# Reading a minibinder's interface with a DUF296 domain-containing protein

The target is a DUF296 domain-containing protein: MQYQRDYRDYKKRKLSGSTDGRGIKVAATASPGTLIHTAIGSVSANEWDEVWVRVVNTSTTAVKLTIEWGGTTAPDDQIEKTIPGESGLVDVILGHVLQNGAVVRAFADTANVLVIHGLVNRFEQTT

The starting design is an 85-residue helical minibinder: HSREELRREIVEFLRRVFPDRPDLVEERRQMLENISLEDLEGIHRIMEGLERQGANADSPEKREEARQMGEVLLEMIRDAYRRDQ

Predicted structure:
Amino acid sequence: MQYQRDYRDYKKRKLSGSTDGRGIKVAATASPGTLIHTAIGSVSANEWDEVWVRVVNTSTTAVKLTIEWGGTTAPDDQIEKTIPGESGLVDVILGHVLQNGAVVRAFADTANVLVIHGLVNRFEQTT
Amino acid sequence: HSREELRREIVEFLRRVFPDRPDLVEERRQMLENISLEDLEGIHRIMEGLERQGANADSPEKREEARQMGEVLLEMIRDAYRRDQ
């Protein structure tokens, strides 16, 4: 019987820009966007955040969301998606990796109608 | 850069980001005295990245964002201190 495993810690965290895991309203309409998440800072290349971002459009019209991933340099750091009005949760970032304190920001063509939800799975070296 | 210079720059950053928490900054300053040069260099590199991404803004409007970003460095210092003991 073998139960001993060699694990990295894999712990679920809220997006760091969230209060208590509540949605983050996207107030910014231009770069630099609203702060969403700051990734794990580490002196080790073996630690990272797996980031999941979803969005709700609370308005009746389509709104373009721009994610600024790891930096604010256009266009290379931008991931754009038009979110339908009254959308429910729409997937935007599906488990992409960030490390070394890299930052996720977001802005939207219309302020205060897109609400970001998500989670982070944090990989930390236990030894 | 020398160990003293690295420590000084990191502490100055923490003071700017956490001006209302001198107790927390002093605790981290003491930890920084007891970690390796390699870890100091890594922490400093992450600090510089955070500054480029907005953690160096001293305006009141940006202070909460800077605090959230600065928490990353607080965790890094504590973790490095624990590894180096």

The site combines strand residues of the target, including Leu35, Thr38, Val103, Arg105, Arg122 and Glu124, with loops bearing Gly41 to Ser44, Glu47 and Asn100. The binder meets it with helices 3 and 4. All structures and binding outcomes here are computed, and none has been checked by experiment.

Each design is made from, and compared with, the best one so far, called the working design.

## Helix 4 and the target's strands

What does V72L, in helix 4, do to the starting design? Predicted affinity is much lower. The binder's Val72 rests against the target's Thr38, but with leucine there the binder cannot be placed reliably. Leucine is longer and branches farther from the backbone, so it may not fit the space valine fills.

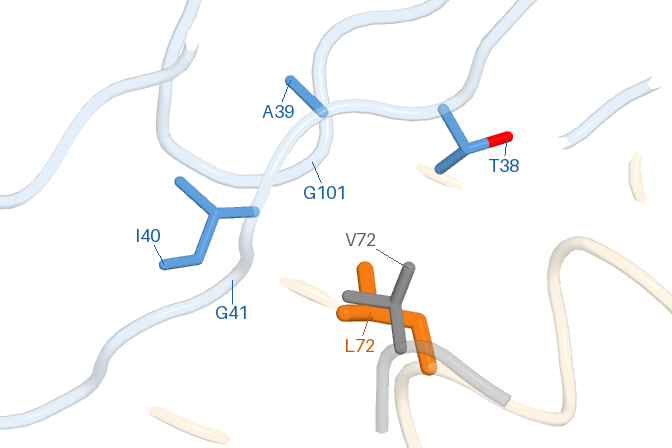
V72L near target Thr38 and Gly41, with the old side chain gray, the new one orange and target residues blue. Each close-up shows one of several predicted models, with close polar atoms joined by dashes; the text goes by what most predictions agree on, which may be fewer bonds.

How does E65K/E75A, on the same helix, fare? It brings a large fall in predicted affinity. The binder's Glu65 lies against the target's Leu35 and forms a salt bridge with Arg105, while its Glu75 pairs with the target's Arg122. These replacements reverse one charge and remove the other, and no trustworthy pose emerges. Either could be responsible.

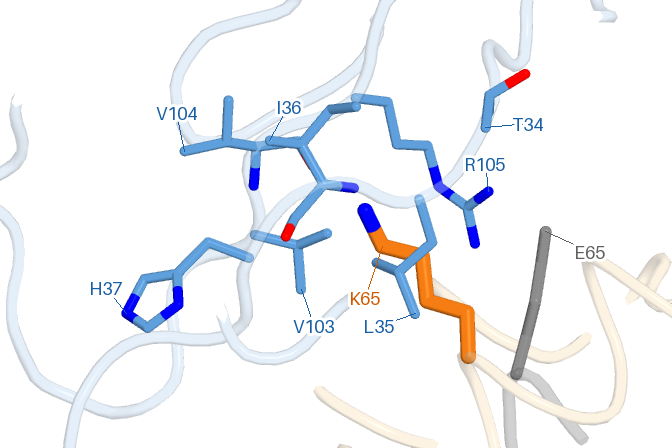
E65K, laid onto the earlier design's pose, near target Leu35 and Arg105.

And what of E65Q alone? Again predicted affinity is far lower, and the binder's position is uncertain. Glutamine keeps nearly the shape of glutamate but lacks its charge, which suggests that the salt bridge to the target's Arg105 helps anchor the binder. The starting design remains the working design.

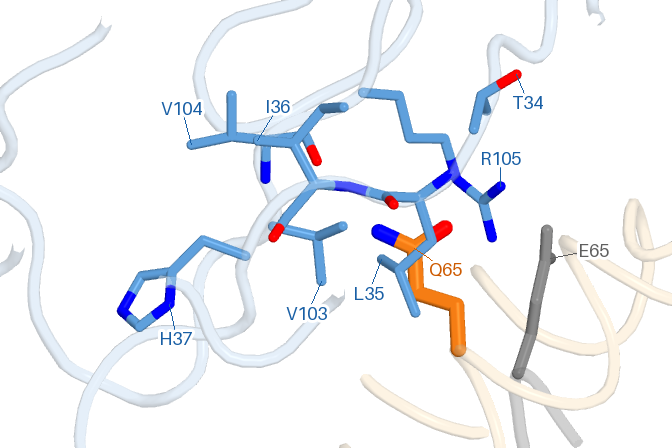
E65Q, laid onto the earlier design's pose, beside target Leu35 and Arg105.

## Along the target's Gly41 loop

What happens with D39N/M76A, one replacement in each helix? Predicted affinity is higher, and this becomes the working design. The binder's Asp39 only grazes the target's Val43, whereas Asn39 settles against it. Met76 lies across the target's Gly41 and Ser42, and the smaller Ala76 keeps just the Gly41 contact.

Elsewhere, the binder's Ile46 reaches target Gly41, Gln53 gains a hydrogen bond to target Arg105, and Arg83 forms a salt bridge with target Glu47. A smaller side chain may let the helix sit closer to the loop, but the two replacements cannot be credited separately.

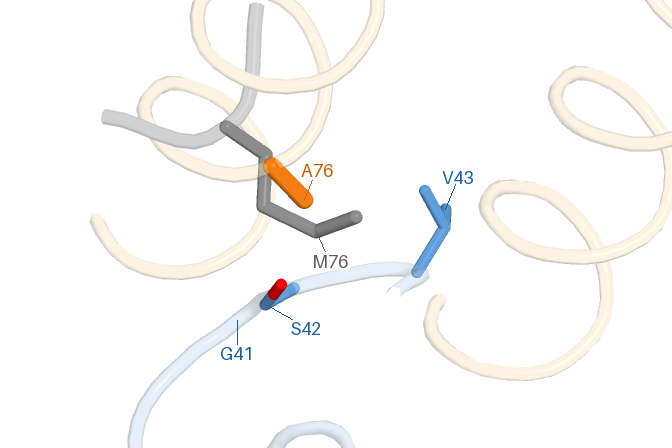
M76A beside target Gly41, Ser42 and Val43.

Where does I46L/E75Q leave us? With lower predicted affinity. In helix 3, Ile46 touches both Gly41 and Asn100 of the target, but leucine retains only Gly41. Glu75, which by now just brushes that glycine, gives way to a glutamine with no lasting contact. The binder's Gln53 also trades a hydrogen bond to target Arg105 for bonds to the backbone of Gly101 and Val103. Isoleucine's shape may suit this spot better, though the pair leaves that open.

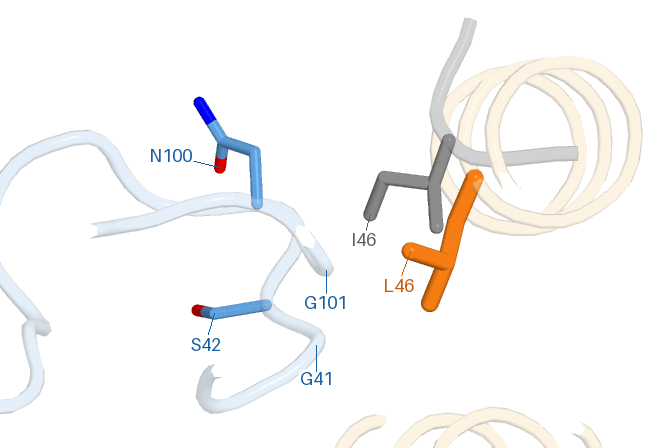
I46L near target Gly41 and Asn100.

What about I43Y/E75R? Predicted affinity drops sharply. In helix 3, Tyr43 makes fuller contact with the target's Val43 than isoleucine does, but the binder's Asn39 loses its own contact there. Arg75, meanwhile, brings a positive charge close to the target's Arg13 and Arg122. Repulsion is a plausible cause, although the bulky tyrosine may contribute.

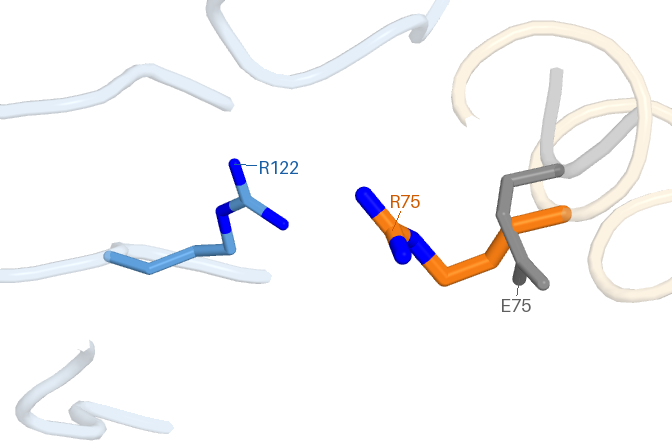
E75R near target Arg122.

## Around the target's Leu35 and Val103

What follows from M69V in helix 4? Predicted affinity is much lower. Valine still touches the target's Leu35, as methionine does, but the binder's Gln53 loses its backbone hydrogen bond to the target's Arg105. Valine is shorter and less comfortable in a helix, so it may disturb how the helices sit. The local contact alone does not explain so large a loss.

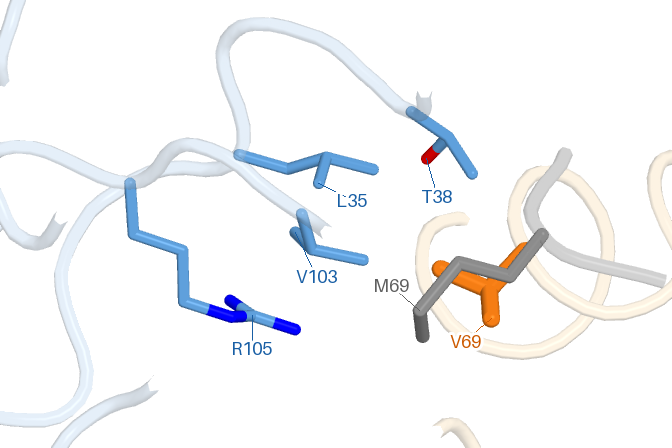
M69V among target Leu35, Thr38, Val103 and Arg105.

How does Q53H, in helix 3, compare? It lowers predicted affinity. The binder's Gln53 lies against the target's Val103 and hydrogen-bonds to Arg105 through both backbone and side chain. Histidine keeps the Val103 contact and the backbone bond, and also touches target Gly71. However, the side-chain bond disappears, as does the contact of binder Ile46 with target Gly41. The flexible amide probably meets the arginine better than a rigid ring can.

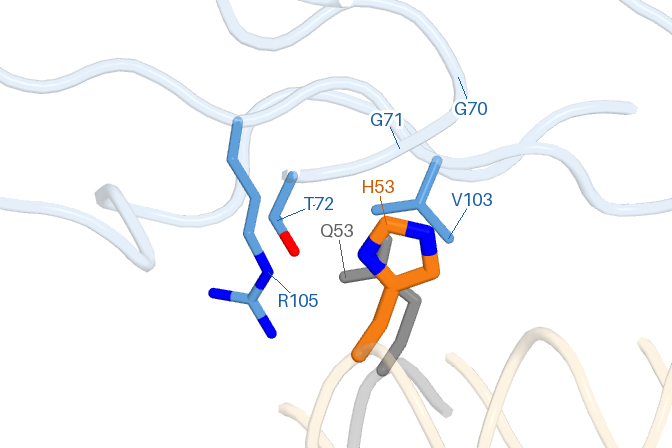
Q53H near target Gly71, Val103 and Arg105.

## The end of helix 4 and the middle of helix 3

What is the effect of E75D/R83S, both in helix 4? Predicted affinity goes down. Asp75 gives up glutamate's faint contact with the target's Gly41, and Ser83 cannot reproduce arginine's salt bridge to the target's Glu47. Neither shorter side chain holds on to the target. The bridge is the more obvious loss, but its share of the outcome is unknown.

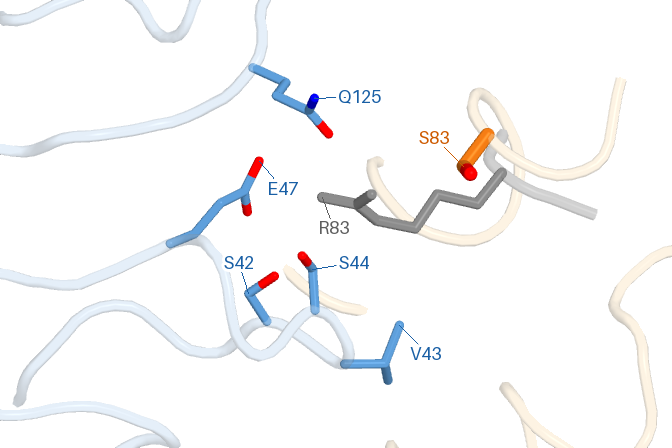
R83S near target Ser44 and Glu47.

What comes of I46N/L50Y in helix 3? Predicted affinity is far lower, and no dependable pose is found. Asparagine puts a polar group where the binder's Ile46 meets target Gly41 and Asn100. Tyrosine adds bulk where Leu50 skims target Thr38, Gly101 and Val103. Without a reliable complex, we cannot see which change causes the trouble.

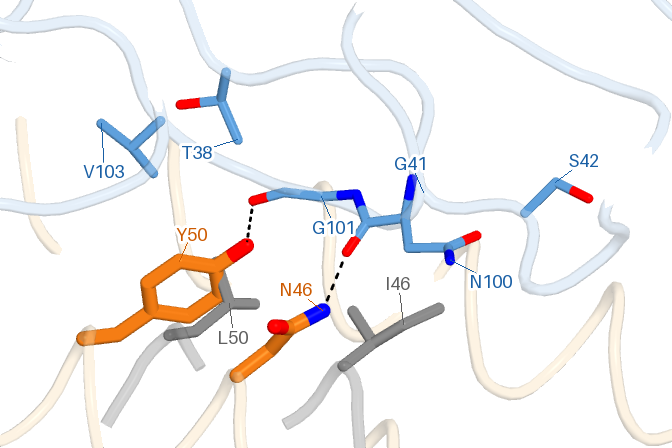
I46N/L50Y near target Thr38, Gly41, Asn100 and Val103.

What does D79R, late in helix 4, bring? Higher predicted affinity, so it is carried into the working design. The binder's Asp79 hydrogen-bonds to the target's Ser42 but sits near the like charge of Glu47. Arginine instead lies along target Ile40, hydrogen-bonds to the backbone of Gly41 and forms a salt bridge with Glu124. The binder's Ala76 also gains a backbone-to-backbone hydrogen bond with that glycine.

Arginine's long stem and charged, hydrogen-bonding tip seem to suit this mixed surface. The gains apparently outweigh its nearness to the target's Arg122 and the loss of the contact between binder Ile46 and target Gly41.

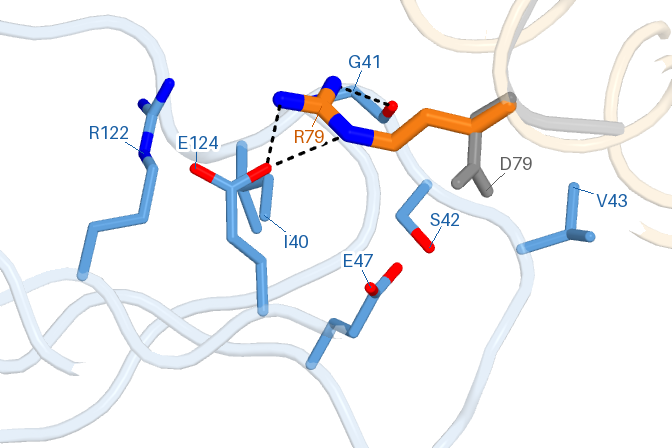
D79R among target Ile40, Gly41, Glu47, Arg122 and Glu124.

## The charged flanks and the surface between them

How does the working design respond to E65M? Its predicted affinity falls. Methionine preserves the contact with the target's Leu35, and the binder's Met69 now rests steadily there too, but the salt bridge to target Arg105 is gone. As with glutamine and lysine, the likely problem is the missing negative charge, which nonpolar contact does not make up for.

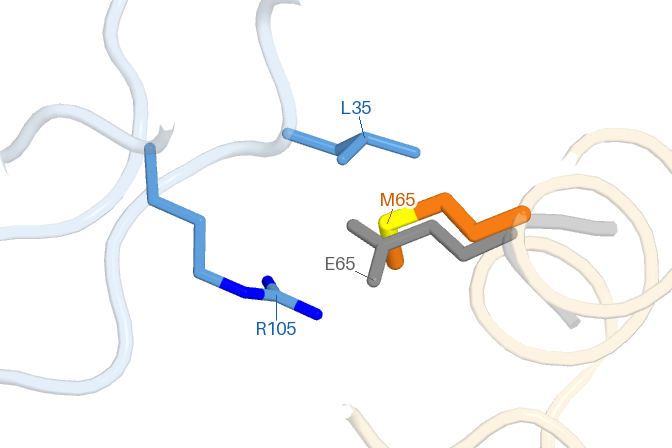
E65M beside target Leu35 and Arg105.

What do we get from I43F/R79K? Predicted affinity is lower. Phe43 leans on the target's Val43 while the binder's Asn39 loses that contact, just as with tyrosine. Lys79 forms salt bridges with target Glu47 and Glu124, but gives up arginine's contacts with Ile40 and Gly41. The backbone bond from binder Ala76 goes too.

The binder does gain contacts, from Ile46 to target Gly41, Met69 to target Leu35 and Arg83 to the backbone of target Gln125. Positive charge at position 79 may be only part of what arginine offers, though the phenylalanine clouds the comparison.

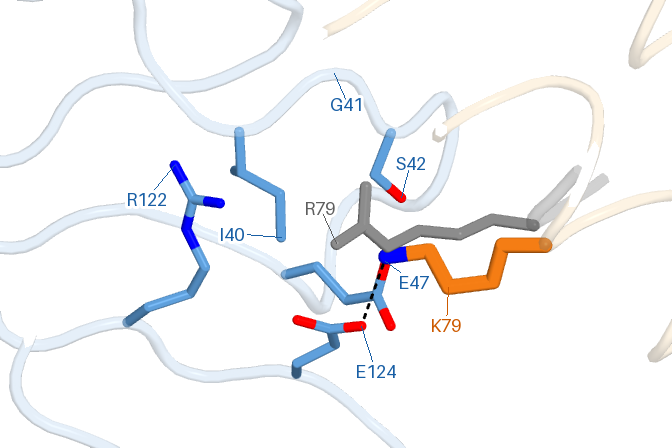
R79K near target Ile40, Gly41, Glu47 and Glu124.

And R79Q/R83Q? Here too, predicted affinity declines. Gln79 rests against the target's Ser42 and hydrogen-bonds to it and to the backbone of Val43, while Gln83 hardly reaches target Val43 and Ser44. The salt bridges to target Glu124 and Glu47 both vanish. The binder's Glu75 regains its bridge to target Arg122, evidently without compensating.

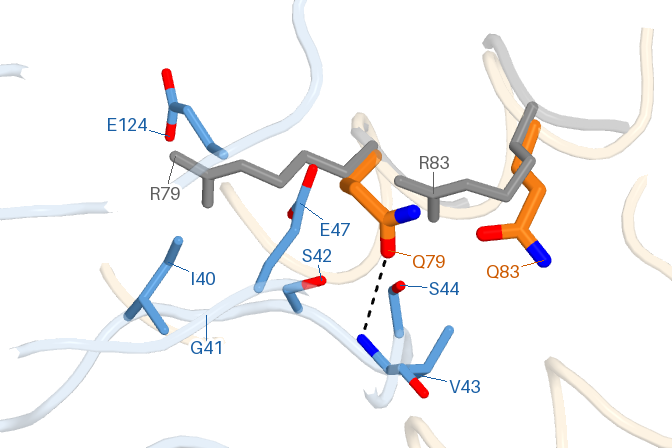
R79Q/R83Q near target Ser42, Val43, Glu47 and Glu124.

What does L50Y/R83N change? Predicted affinity stays about level, and the working design is kept. Tyr50 sits firmly against the target's Thr38, Gly101 and Val103, where leucine has little contact, and hydrogen-bonds to the Gly101 backbone. The binder's Met69 also reaches target Val103. Against this, Asn83 loses the bridge to target Glu47, and binder Gln53 loses its backbone bond to target Arg105.

Gains and losses may cancel. Since tyrosine is tolerated here, suspicion for I46N/L50Y shifts toward the asparagine, although the backgrounds differ.

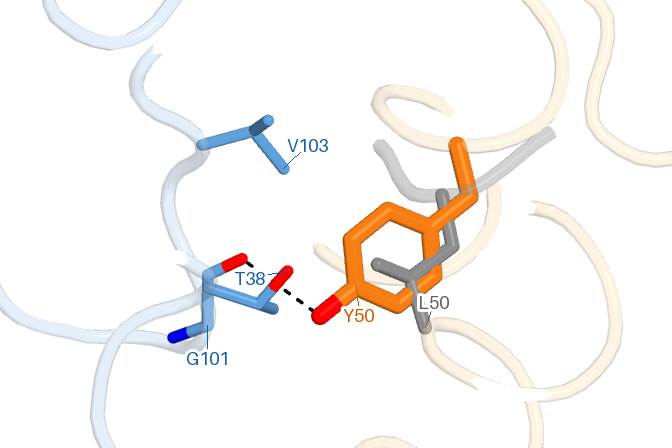
L50Y against target Thr38, Gly101 and Val103.

What is the result of I46R/R82L? Predicted affinity falls steeply, and the binder has no reliable placement. Its Ile46 lies against the target's Ser42 and Asn100 in the working design, whereas Arg82, in helix 4, has no regular partner on the target. A long, charged side chain at position 46 is therefore the likelier cause, though neither replacement is tested alone.

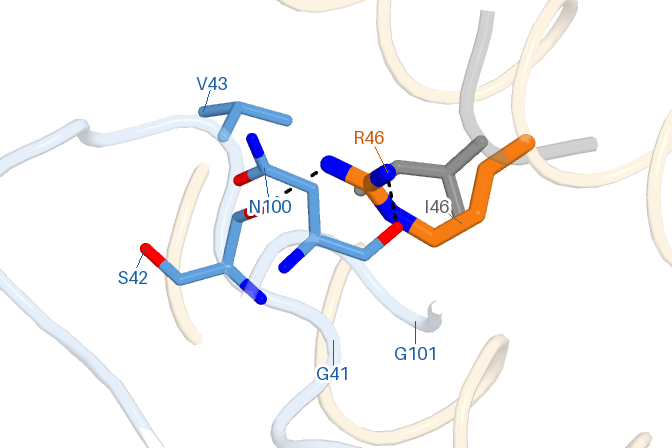
I46R near target Gly41, Ser42 and Asn100.

## The interface as a whole

The best design carries D39N/M76A/D79R: HSREELRREIVEFLRRVFPDRPDLVEERRQMLENISLENLEGIHRIMEGLERQGANADSPEKREEARQMGEVLLEAIRRAYRRDQ

Its predicted affinity is far higher than the starting design's, and its interface is modelled with confidence.

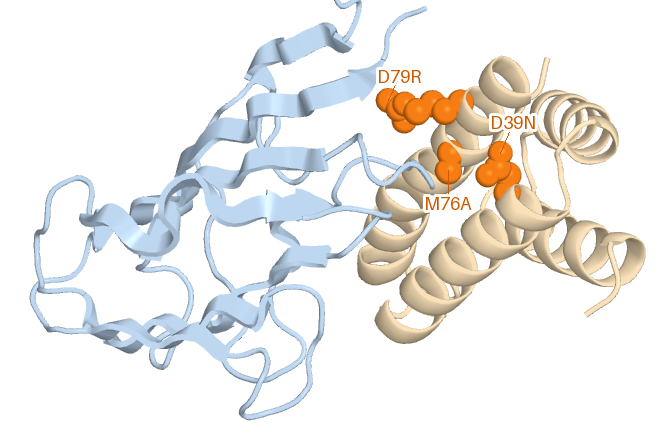
The final complex, with the target pale blue, the binder pale orange and side chains that differ from the start as orange spheres.

What does this target want from a binder? On the strands, the predictions favor an acidic Glu65 and a flexible, polar Gln53, both engaging the target's Arg105, with a compact Val72 against target Thr38. They also prefer methionine to valine at binder position 69.

Along the loops, they favor the neutral Asn39 and small Ala76 as a pair, with the nonpolar Ile46 beside target Ser42 and Asn100. Arg79 ties the backbone of target Gly41 to Glu124. Arg83 supplies a bridge to target Glu47, though a design with Tyr50 does about as well without it.

The predictions argue against removing the charge at binder position 65, putting leucine at 72 or histidine at 53, and placing an acid at 79. With less certainty, because these replacements come in pairs, they also discourage replacing Ile46, adding an aromatic ring at 43, or setting a positive charge at 75 beside the target's arginines.